The site to be bound is a largely helical surface that mixes acidic and basic side chains with polar and hydrophobic ones. A binder has to make up for the water it strips from those charges while fitting the nonpolar patches among them. The target is a PARP-type domain-containing protein from Flavobacteriaceae, possibly just one domain of it, and the binder is a nanobody. All structures and outcomes here are computed predictions, and none comes from an assay.

Target sequence: METIQSPTETKAIKDHKCDFCLGKIEKGTKYIKSVHKYDDIYSWKTHKQCSEIVSKLKMYDLCDEGVTTDNFIETIKEEYSDLMSNNQNEIYESKDFVLPNFQGQLQFVLSHYGVS

Starting nanobody: QVQLQESGGGLVQPGGSLRLSCTASESLSSFGRMGWYRQISGKERELVARISLRKGIIDYSDSVKGRFTITRDNTKNTVYLQMNSLKRGDTAVYYCNAFLLKTLDGSLIWGQGTQVTVSS

The predicted pose of the binder on its target:
């Protein structure tokens, strides 16, 4: 893989899909864009917070081939599970506990690491 | 549907040993964290031991440190809890728990539990 354009902050002129979390990048918001070549040239567009959590969790140190959508999502789910079970807290084990969807898990992890 | 099956519980005298097994219905690579919890009668469920399967990090509750050991066998899709120097206070139903990564949002999977009774 070759990086043609390094990650840069840009403003969305339309809605995009975040290539990390698959959530919506809203028109008018700032996001991170890079351009790469593997077989073809493609762009990689992510929420600022998704790119920031990749750095905070040092995901590039864990992934020899780079951080993909799939390994980003799995790493966030794993981190969520670790955080919820690290402190003998009965909330994780409560009968009333409902496991949030992925976006909820991502928000919990972002909040824990102070990512906005 | 992914399932966890516990085995190895039973009756043992104080100072004795047991090994619990938790076998998953699929590869351990599908899970982020597996662990053992216990429910002592009249109390809430509490953590005993957990292992981060991808990170290799192992944690024990203070009450079992030095006496219990969690291990894994990827070829058998199984996580074990070796319980040594058992005390009457270890009497409980022991549950295996896992966090499945491969479902859309992840899933918490619980086993049905296995009774451990420490009695003279």
């Amino acid at each position: 893989m070759e990086t043609i354009q390094s990650p840069t902050e840009t403003k969305a002129i339309k809605d995009h899909k975040c290539d990390f979390c698959l959530g919506k990048i809203e028109k008018g918001t700032k996001y991170i864009k890079s351009v790469h070549k593997y077989d073809d040239i493609y762009s990689w567009k992510t929420h600022k917070q998704c790119s920031e959590i990749v750095s905070k969790l040092k995901m590039y140190d864990l992934c020899d081939e780079g951080v993909t959508t799939d390994n980003f999502i799995e790493t966030i789910k794993e981190e969520y599970s670790d955080l919820m079970s690290n402190n003998q807290n009965e909330i994780y084990e409560s009968k009333d506990f409902v496991l949030p969807n992925f976006q909820g898990q991502l928000q919990f992890v972002l909040s824990h690491y102070g990512v906005s | 549907q992914v399932q966890l099956q516990e085995s190895g519980g039973g009756l043992v005298q104080p100072g004795g040993s047991l090994r619990l097994s938790c076998t998953a219905s699929e590869s351990l690579s599908s899970f982020g964290r597996m662990g053992w919890y216990r429910q002592i009668s009249g109390k809430e469920r509490e953590l005993v031991a957990r292992i981060s399967l991808r990170k290799g990090i192992i944690d024990y509750s203070d009450s079992v440190k030095g006496r219990f050991t969690i291990t894994r066998d990827n070829t058998k899709n199984t996580v074990y809890l070796q319980m040594n120097s058992l005390k009457r206070g270890d009497t409980a139903v022991y549950y295996c728990n896992a966090f499945l990564l491969k479902t859309l949002d992840g899933s918490l999977i619980w086993g049905q539990g296995t009774q451990v009774t420490v009695s003279s």

Numbering runs sequentially along each chain, without an antibody scheme. Every substitution is in the binder, and each step is compared with the reference, the best design so far.

Problem: S52 in CDR2 grazes target E78 and D82, and K102 in CDR3 grazes target E74. True or false: S52→D with K102→R would outperform the starting design.

Solution: False, it is predicted to underperform, and the reference stands. The pose shifts, binder R102 finds no steady partner, and D52 lies near target E78 and D82. Repulsion between like charges is a plausible cause, though the substitutions are not separated.

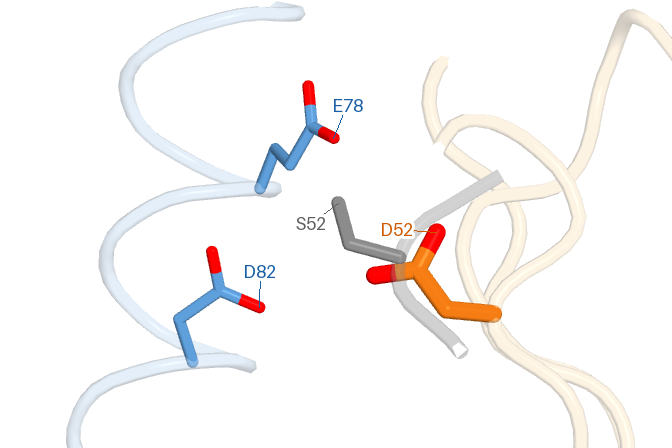
S52→D near target E78 and D82, with the old side chain gray, the new one orange and target residues blue. The close-ups each come from a single predicted structure, whose polar contacts are dashed; only those that persist from model to model count as bonds in the text.

Problem: Would S52→R, at the same lightly touching position, hurt how the binder sticks?

Solution: No, it is predicted to help, and this becomes the reference. R52 only brushes target D82, S85 and N86, while binder R45 gains contact with target E93 and binder K102 with target E74. A positive charge probably suits these acidic surroundings.

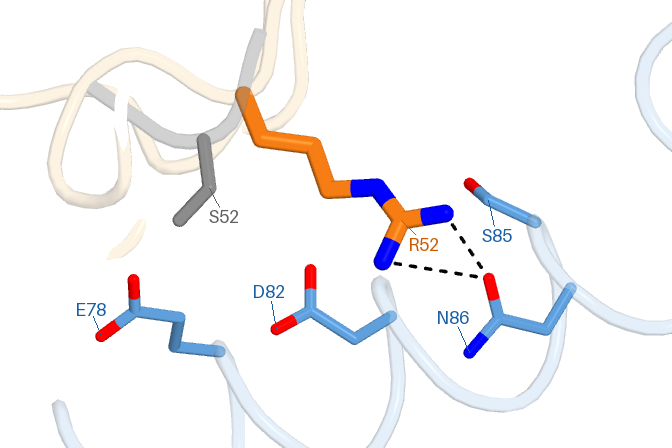
S52→R with target E78, D82, S85 and N86.

Problem: K55 in CDR2 forms salt bridges with target E79 and D82. How does K55→R change predicted affinity?

Solution: Predicted affinity falls sharply, so K55 stays. Arginine loses both bridges and rests against target L62. The charge is unchanged, which suggests that its broad, flat tip fits poorly between the acids.

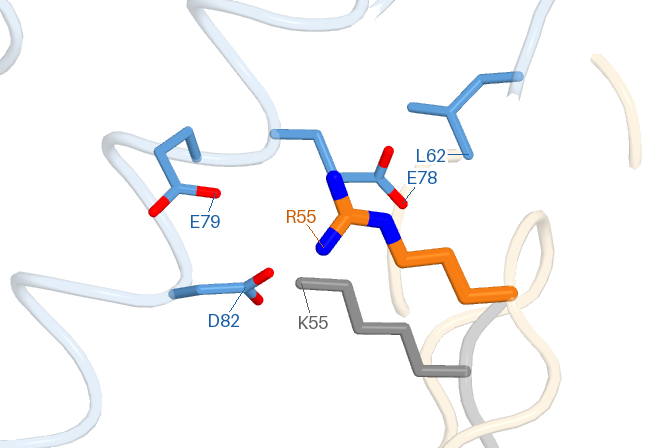
K55→R with target L62, E78, E79 and D82.

Problem: R52 brushes target D82, S85 and N86, and D105 in CDR3 brushes target N101 and F102. True or false: R52→K with D105→N would outperform the reference.

Solution: False, it is expected to bind less well and is dropped. Binder K52 bridges to target D82, and binder N105 hydrogen-bonds with target F102 and Q105. Elsewhere, contacts with target Y92 and E93 are lost, which may outweigh these gains. Neither substitution can be blamed alone.

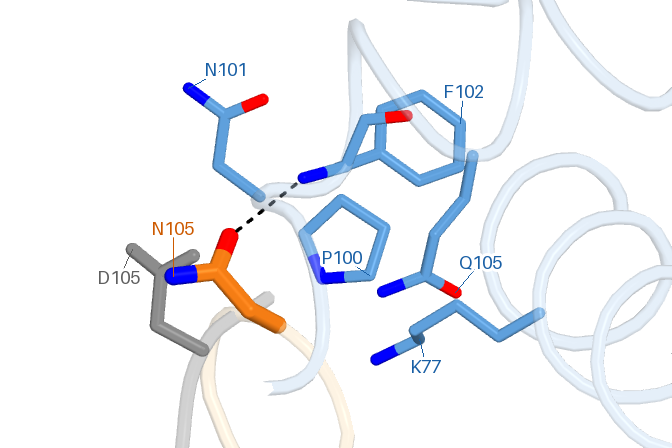
D105→N with target K77, N101, F102 and Q105.

Problem: R33 in CDR1 hydrogen-bonds to target S81 and lies against target Y92. Would R33→L hurt binding?

Solution: No, the prediction improves, and L33 joins the reference. Leucine keeps the Y92 contact, while binder R50, R52 and L104 gain hydrogen bonds to target N89, S85 and F102, respectively. An uncharged side chain is probably easier to bury beside the ring.

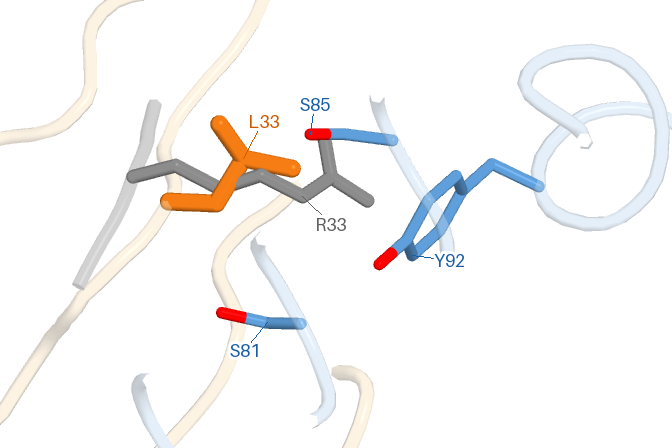
R33→L with target S81, S85 and Y92.

Problem: I58 in CDR2 has no lasting contact with the target. What does I58→L do to predicted affinity?

Solution: Predicted affinity holds steady, and the reference is unchanged. Leucine makes no lasting contact either, so the target has little chance to tell these isomers apart.

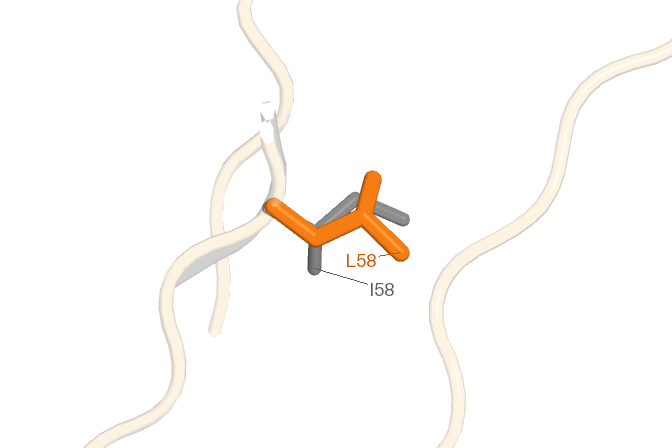
I58→L, with no target residue close enough to draw.

Problem: L104 in CDR3 nestles against target I73 and F102 and shares a backbone hydrogen bond with F102. Binder D105 grazes target N101. True or false: L104→I with D105→N would outperform the reference.

Solution: False, predicted binding weakens, and both are discarded. Binder I104 merely skims target K77 and F102, without the backbone bond, while binder N105 again bonds to target F102 and Q105. Isoleucine's branch near the backbone may spoil the fit, but D105→N appears in both weaker pairings and could share the blame.

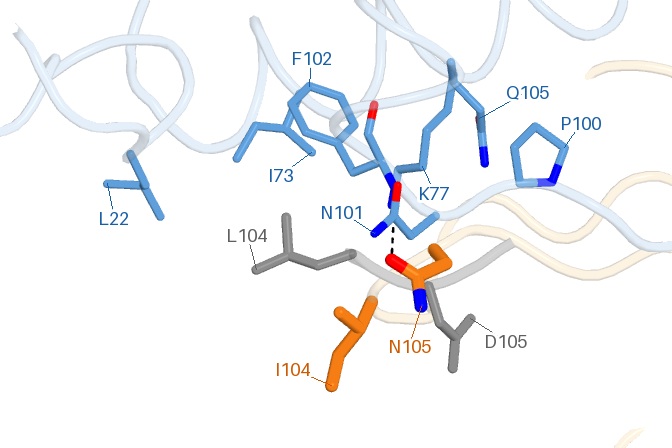
L104→I and D105→N with target I73, K77, N101, F102 and Q105.

Problem: G106 in CDR3 makes no steady target contact. Would G106→E hurt binding?

Solution: No, it is predicted to have no real effect, and glycine stays. The glutamate finds no partner and probably remains in water. Elsewhere, a salt bridge is gained and hydrogen bonds are lost.

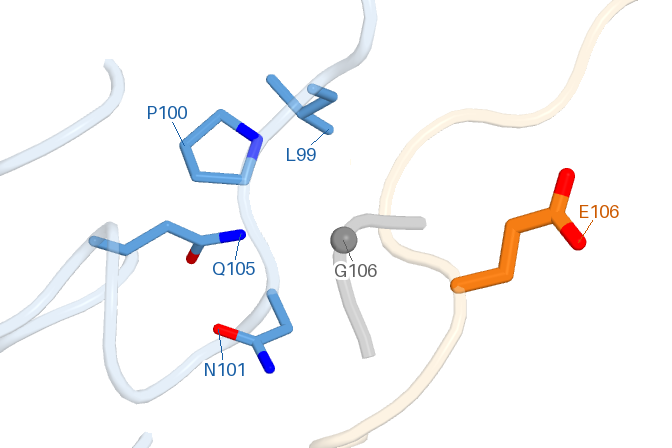
G106→E with target L99, P100, N101 and Q105.

Problem: Binder L33 rests on target Y92. How does predicted affinity respond to L33→Y?

Solution: It stays about level, so leucine remains. Tyrosine leans on target S81 instead. The position seems to accept uncharged side chains of quite different shapes.

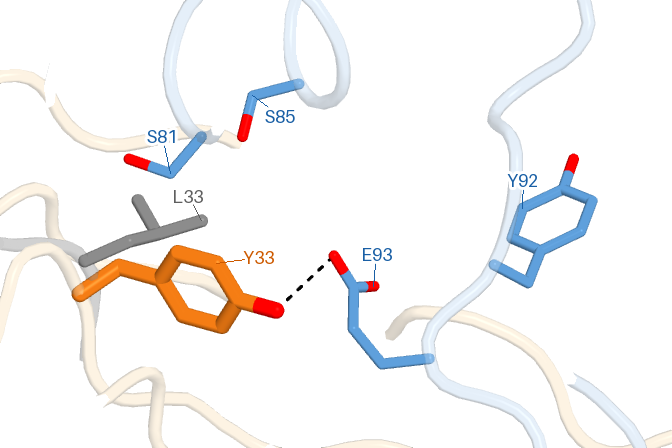
L33→Y with target S81, S85, Y92 and E93.

Problem: F99 in CDR3 sits against target K77, Y80, S81 and L99. True or false: F99→L would outperform the reference.

Solution: False, it is predicted to do far worse and is rejected. The new leucine only skims target K77, S81 and L99, and binder R50 and R52 lose hydrogen bonds. It probably cannot fill the space that the ring occupies.

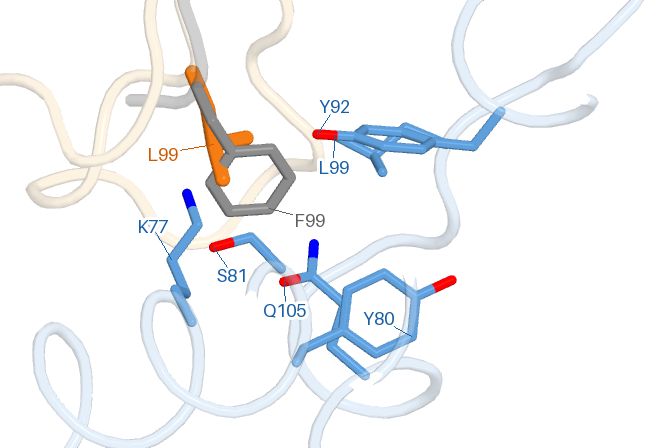
F99→L with target K77, Y80, S81, Y92 and L99.

Problem: Would F99→I, replacing that same ring, hurt binding?

Solution: Yes, it is predicted to hurt badly, and F99 is kept. Isoleucine touches target Y92 and L99 but gives up target K77, Y80 and S81. Hydrophobicity alone appears insufficient here.

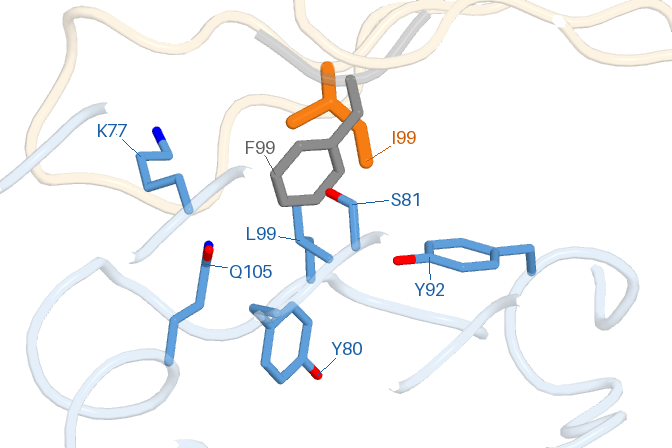
F99→I with target K77, Y80, S81, Y92 and L99.

Problem: R50 in CDR2 hydrogen-bonds to target N89 and the backbone of target S85. L101 in CDR3 lies along target E74, K77 and E78. What happens to predicted affinity with R50→L and L101→V?

Solution: Predicted affinity falls, and neither is retained. Binder V101 keeps the same neighbors, whereas L50 cannot make arginine's hydrogen bonds and hardly reaches target S85. That points toward position 50, without isolating it.

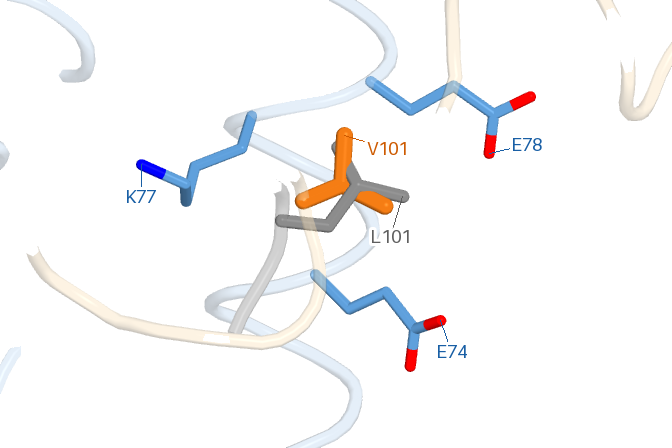
L101→V with target E74, K77 and E78.

Problem: Binder G106 has no steady partner on the target. True or false: G106→D would outperform the reference.

Solution: False, the two are predicted to roughly tie, so the reference stands. Aspartate, like glutamate, makes no lasting contact, which is probably why its charge matters little.

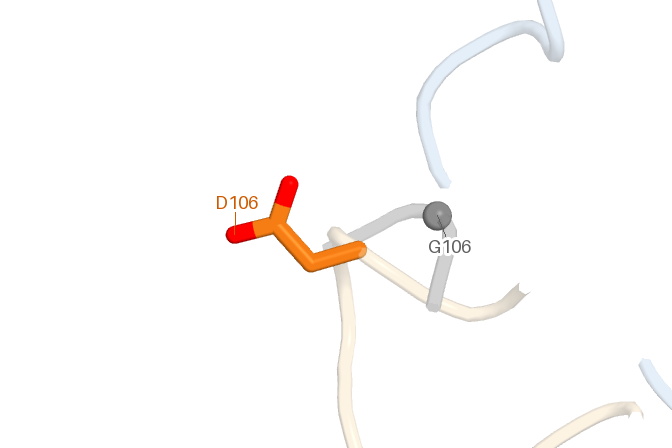
G106→D, with the old binder laid onto the new pose and no target residue close enough to draw.

Problem: R54 in CDR2 bridges to target E74 and touches target E78, while binder F99 sits against target K77, Y80, S81 and L99. Would R54→T with F99→Y hurt binding?

Solution: Yes, a large loss is predicted, and both are dropped. T54 hydrogen-bonds to target E78 but forfeits the salt bridge. Binder Y99 bonds to target Q105 and the backbone of target K77, while binder R50 and R52 lose hydrogen bonds. The missing charge, the added hydroxyl or both could be responsible.

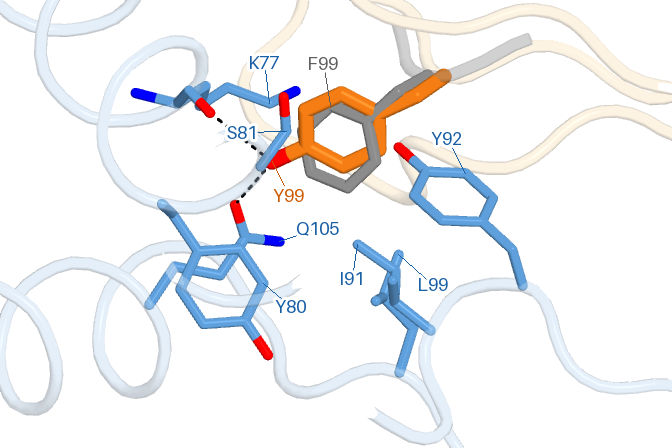
F99→Y with target K77, Y80, S81, I91, L99 and Q105.

Problem: T103 in CDR3 lightly touches target K77. Describe the change in predicted affinity from T103→N.

Solution: Predicted affinity holds about steady, and threonine stays. The backbone of binder N103 bonds to target K77, and binder K102 bridges to target E74. Lost contacts with target Y92 and E93 may cancel those gains.

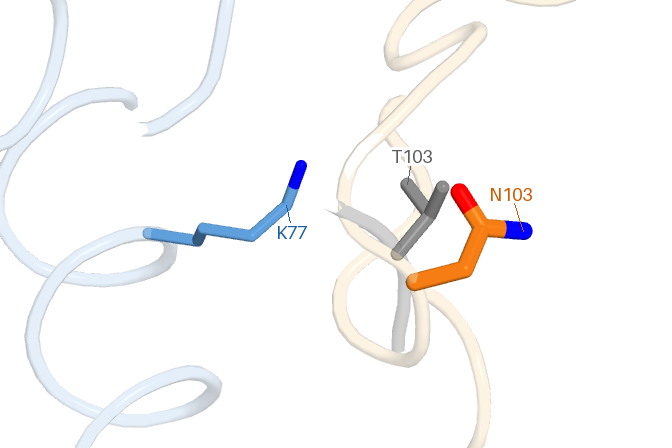
T103→N with target K77.

Problem: Binder L101 lies along target E74, K77 and E78. True or false: L101→F would outperform the reference.

Solution: False, it is predicted to fare far worse and is discarded. The variant has no reliably modelled binding position, so its contacts are unknown. The ring may be too bulky for a spot that leucine and valine both occupy.

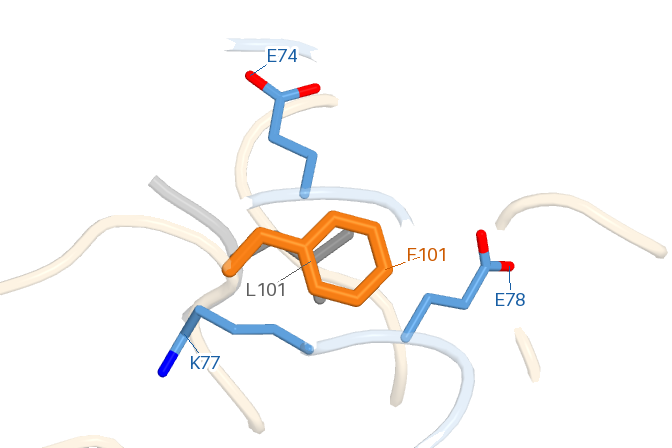
L101→F laid onto the earlier design's pose, with target E74, K77 and E78.

Problem: Binder D105 grazes target N101. Would D105→F hurt binding?

Solution: Yes, it is predicted to hurt severely, so aspartate stays. The complex cannot be modelled with confidence, leaving no contacts to explain the loss. A large nonpolar ring may not fit where small polar side chains approach the target's backbone.

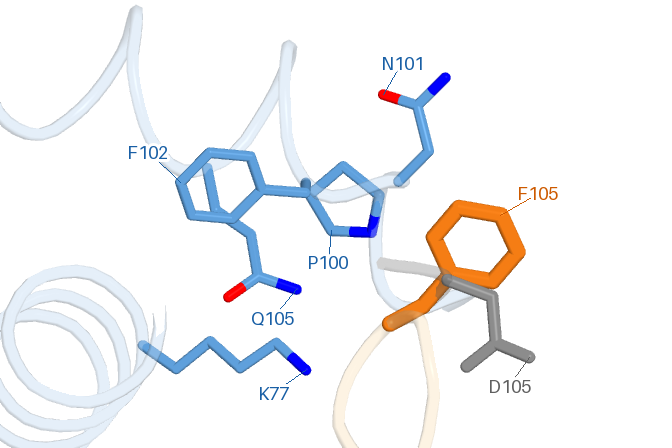
D105→F with target K77, N101, F102 and Q105.

Problem: Binder I58 has no lasting target contact, and S107 in CDR3 skims target L99. How do I58→L and S107→G change predicted affinity?

Solution: Predicted affinity rises, and both enter the reference. Their own contacts are unchanged, but binder D105 now rests on target N101 and bonds to the backbone of target F102, and binder L33 reaches target S81. Since I58→L alone makes little difference, glycine is the likelier cause, perhaps by letting the loop settle, though it is not tested alone.

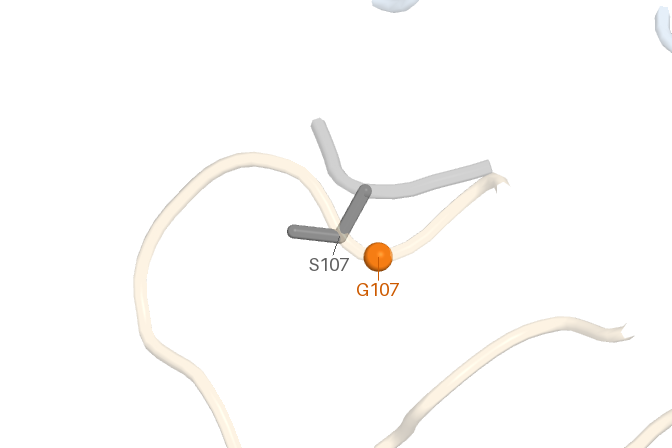
S107→G, with no target residue close enough to draw.

The best design overall carries R33→L, S52→R, I58→L and S107→G. It is predicted to bind far better than the start, with a confidently modelled interface.

Final nanobody: QVQLQESGGGLVQPGGSLRLSCTASESLSSFGLMGWYRQISGKERELVARIRLRKGILDYSDSVKGRFTITRDNTKNTVYLQMNSLKRGDTAVYYCNAFLLKTLDGGLIWGQGTQVTVSS

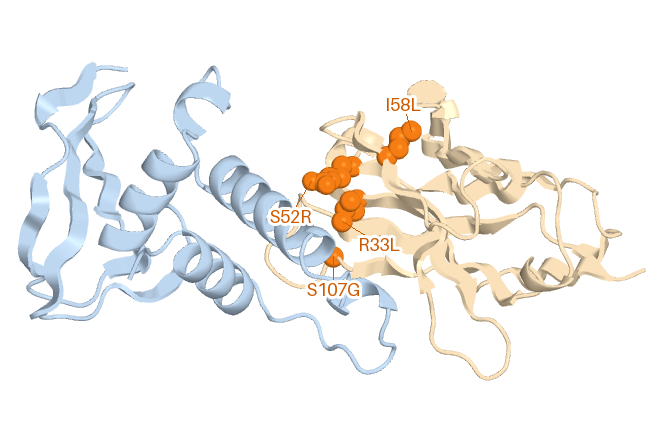
The final complex, with the target pale blue, the binder pale orange and side chains that differ from the start as orange spheres.

The predictions favor a binder whose CDR2 presents positive charges and hydrogen-bond donors: R54 to target E74, K55 and R52 to target D82, and R50 to target S85 and N89. Beside these, they favor phenylalanine at binder position 99, leucines at 101 and 104, and an uncharged residue at 33 near target S81 and Y92. Aspartate at binder position 105 and glycine at 107 complete the preferred CDR3, while 58, 103 and 106 tolerate the substitutions tried.

The predictions most clearly disfavor arginine at binder position 55, leucine or isoleucine at 99, and phenylalanine at 101 or 105. An acid at 52 and the loss of arginine at 50 or 54 also look risky, although that evidence comes only from paired substitutions.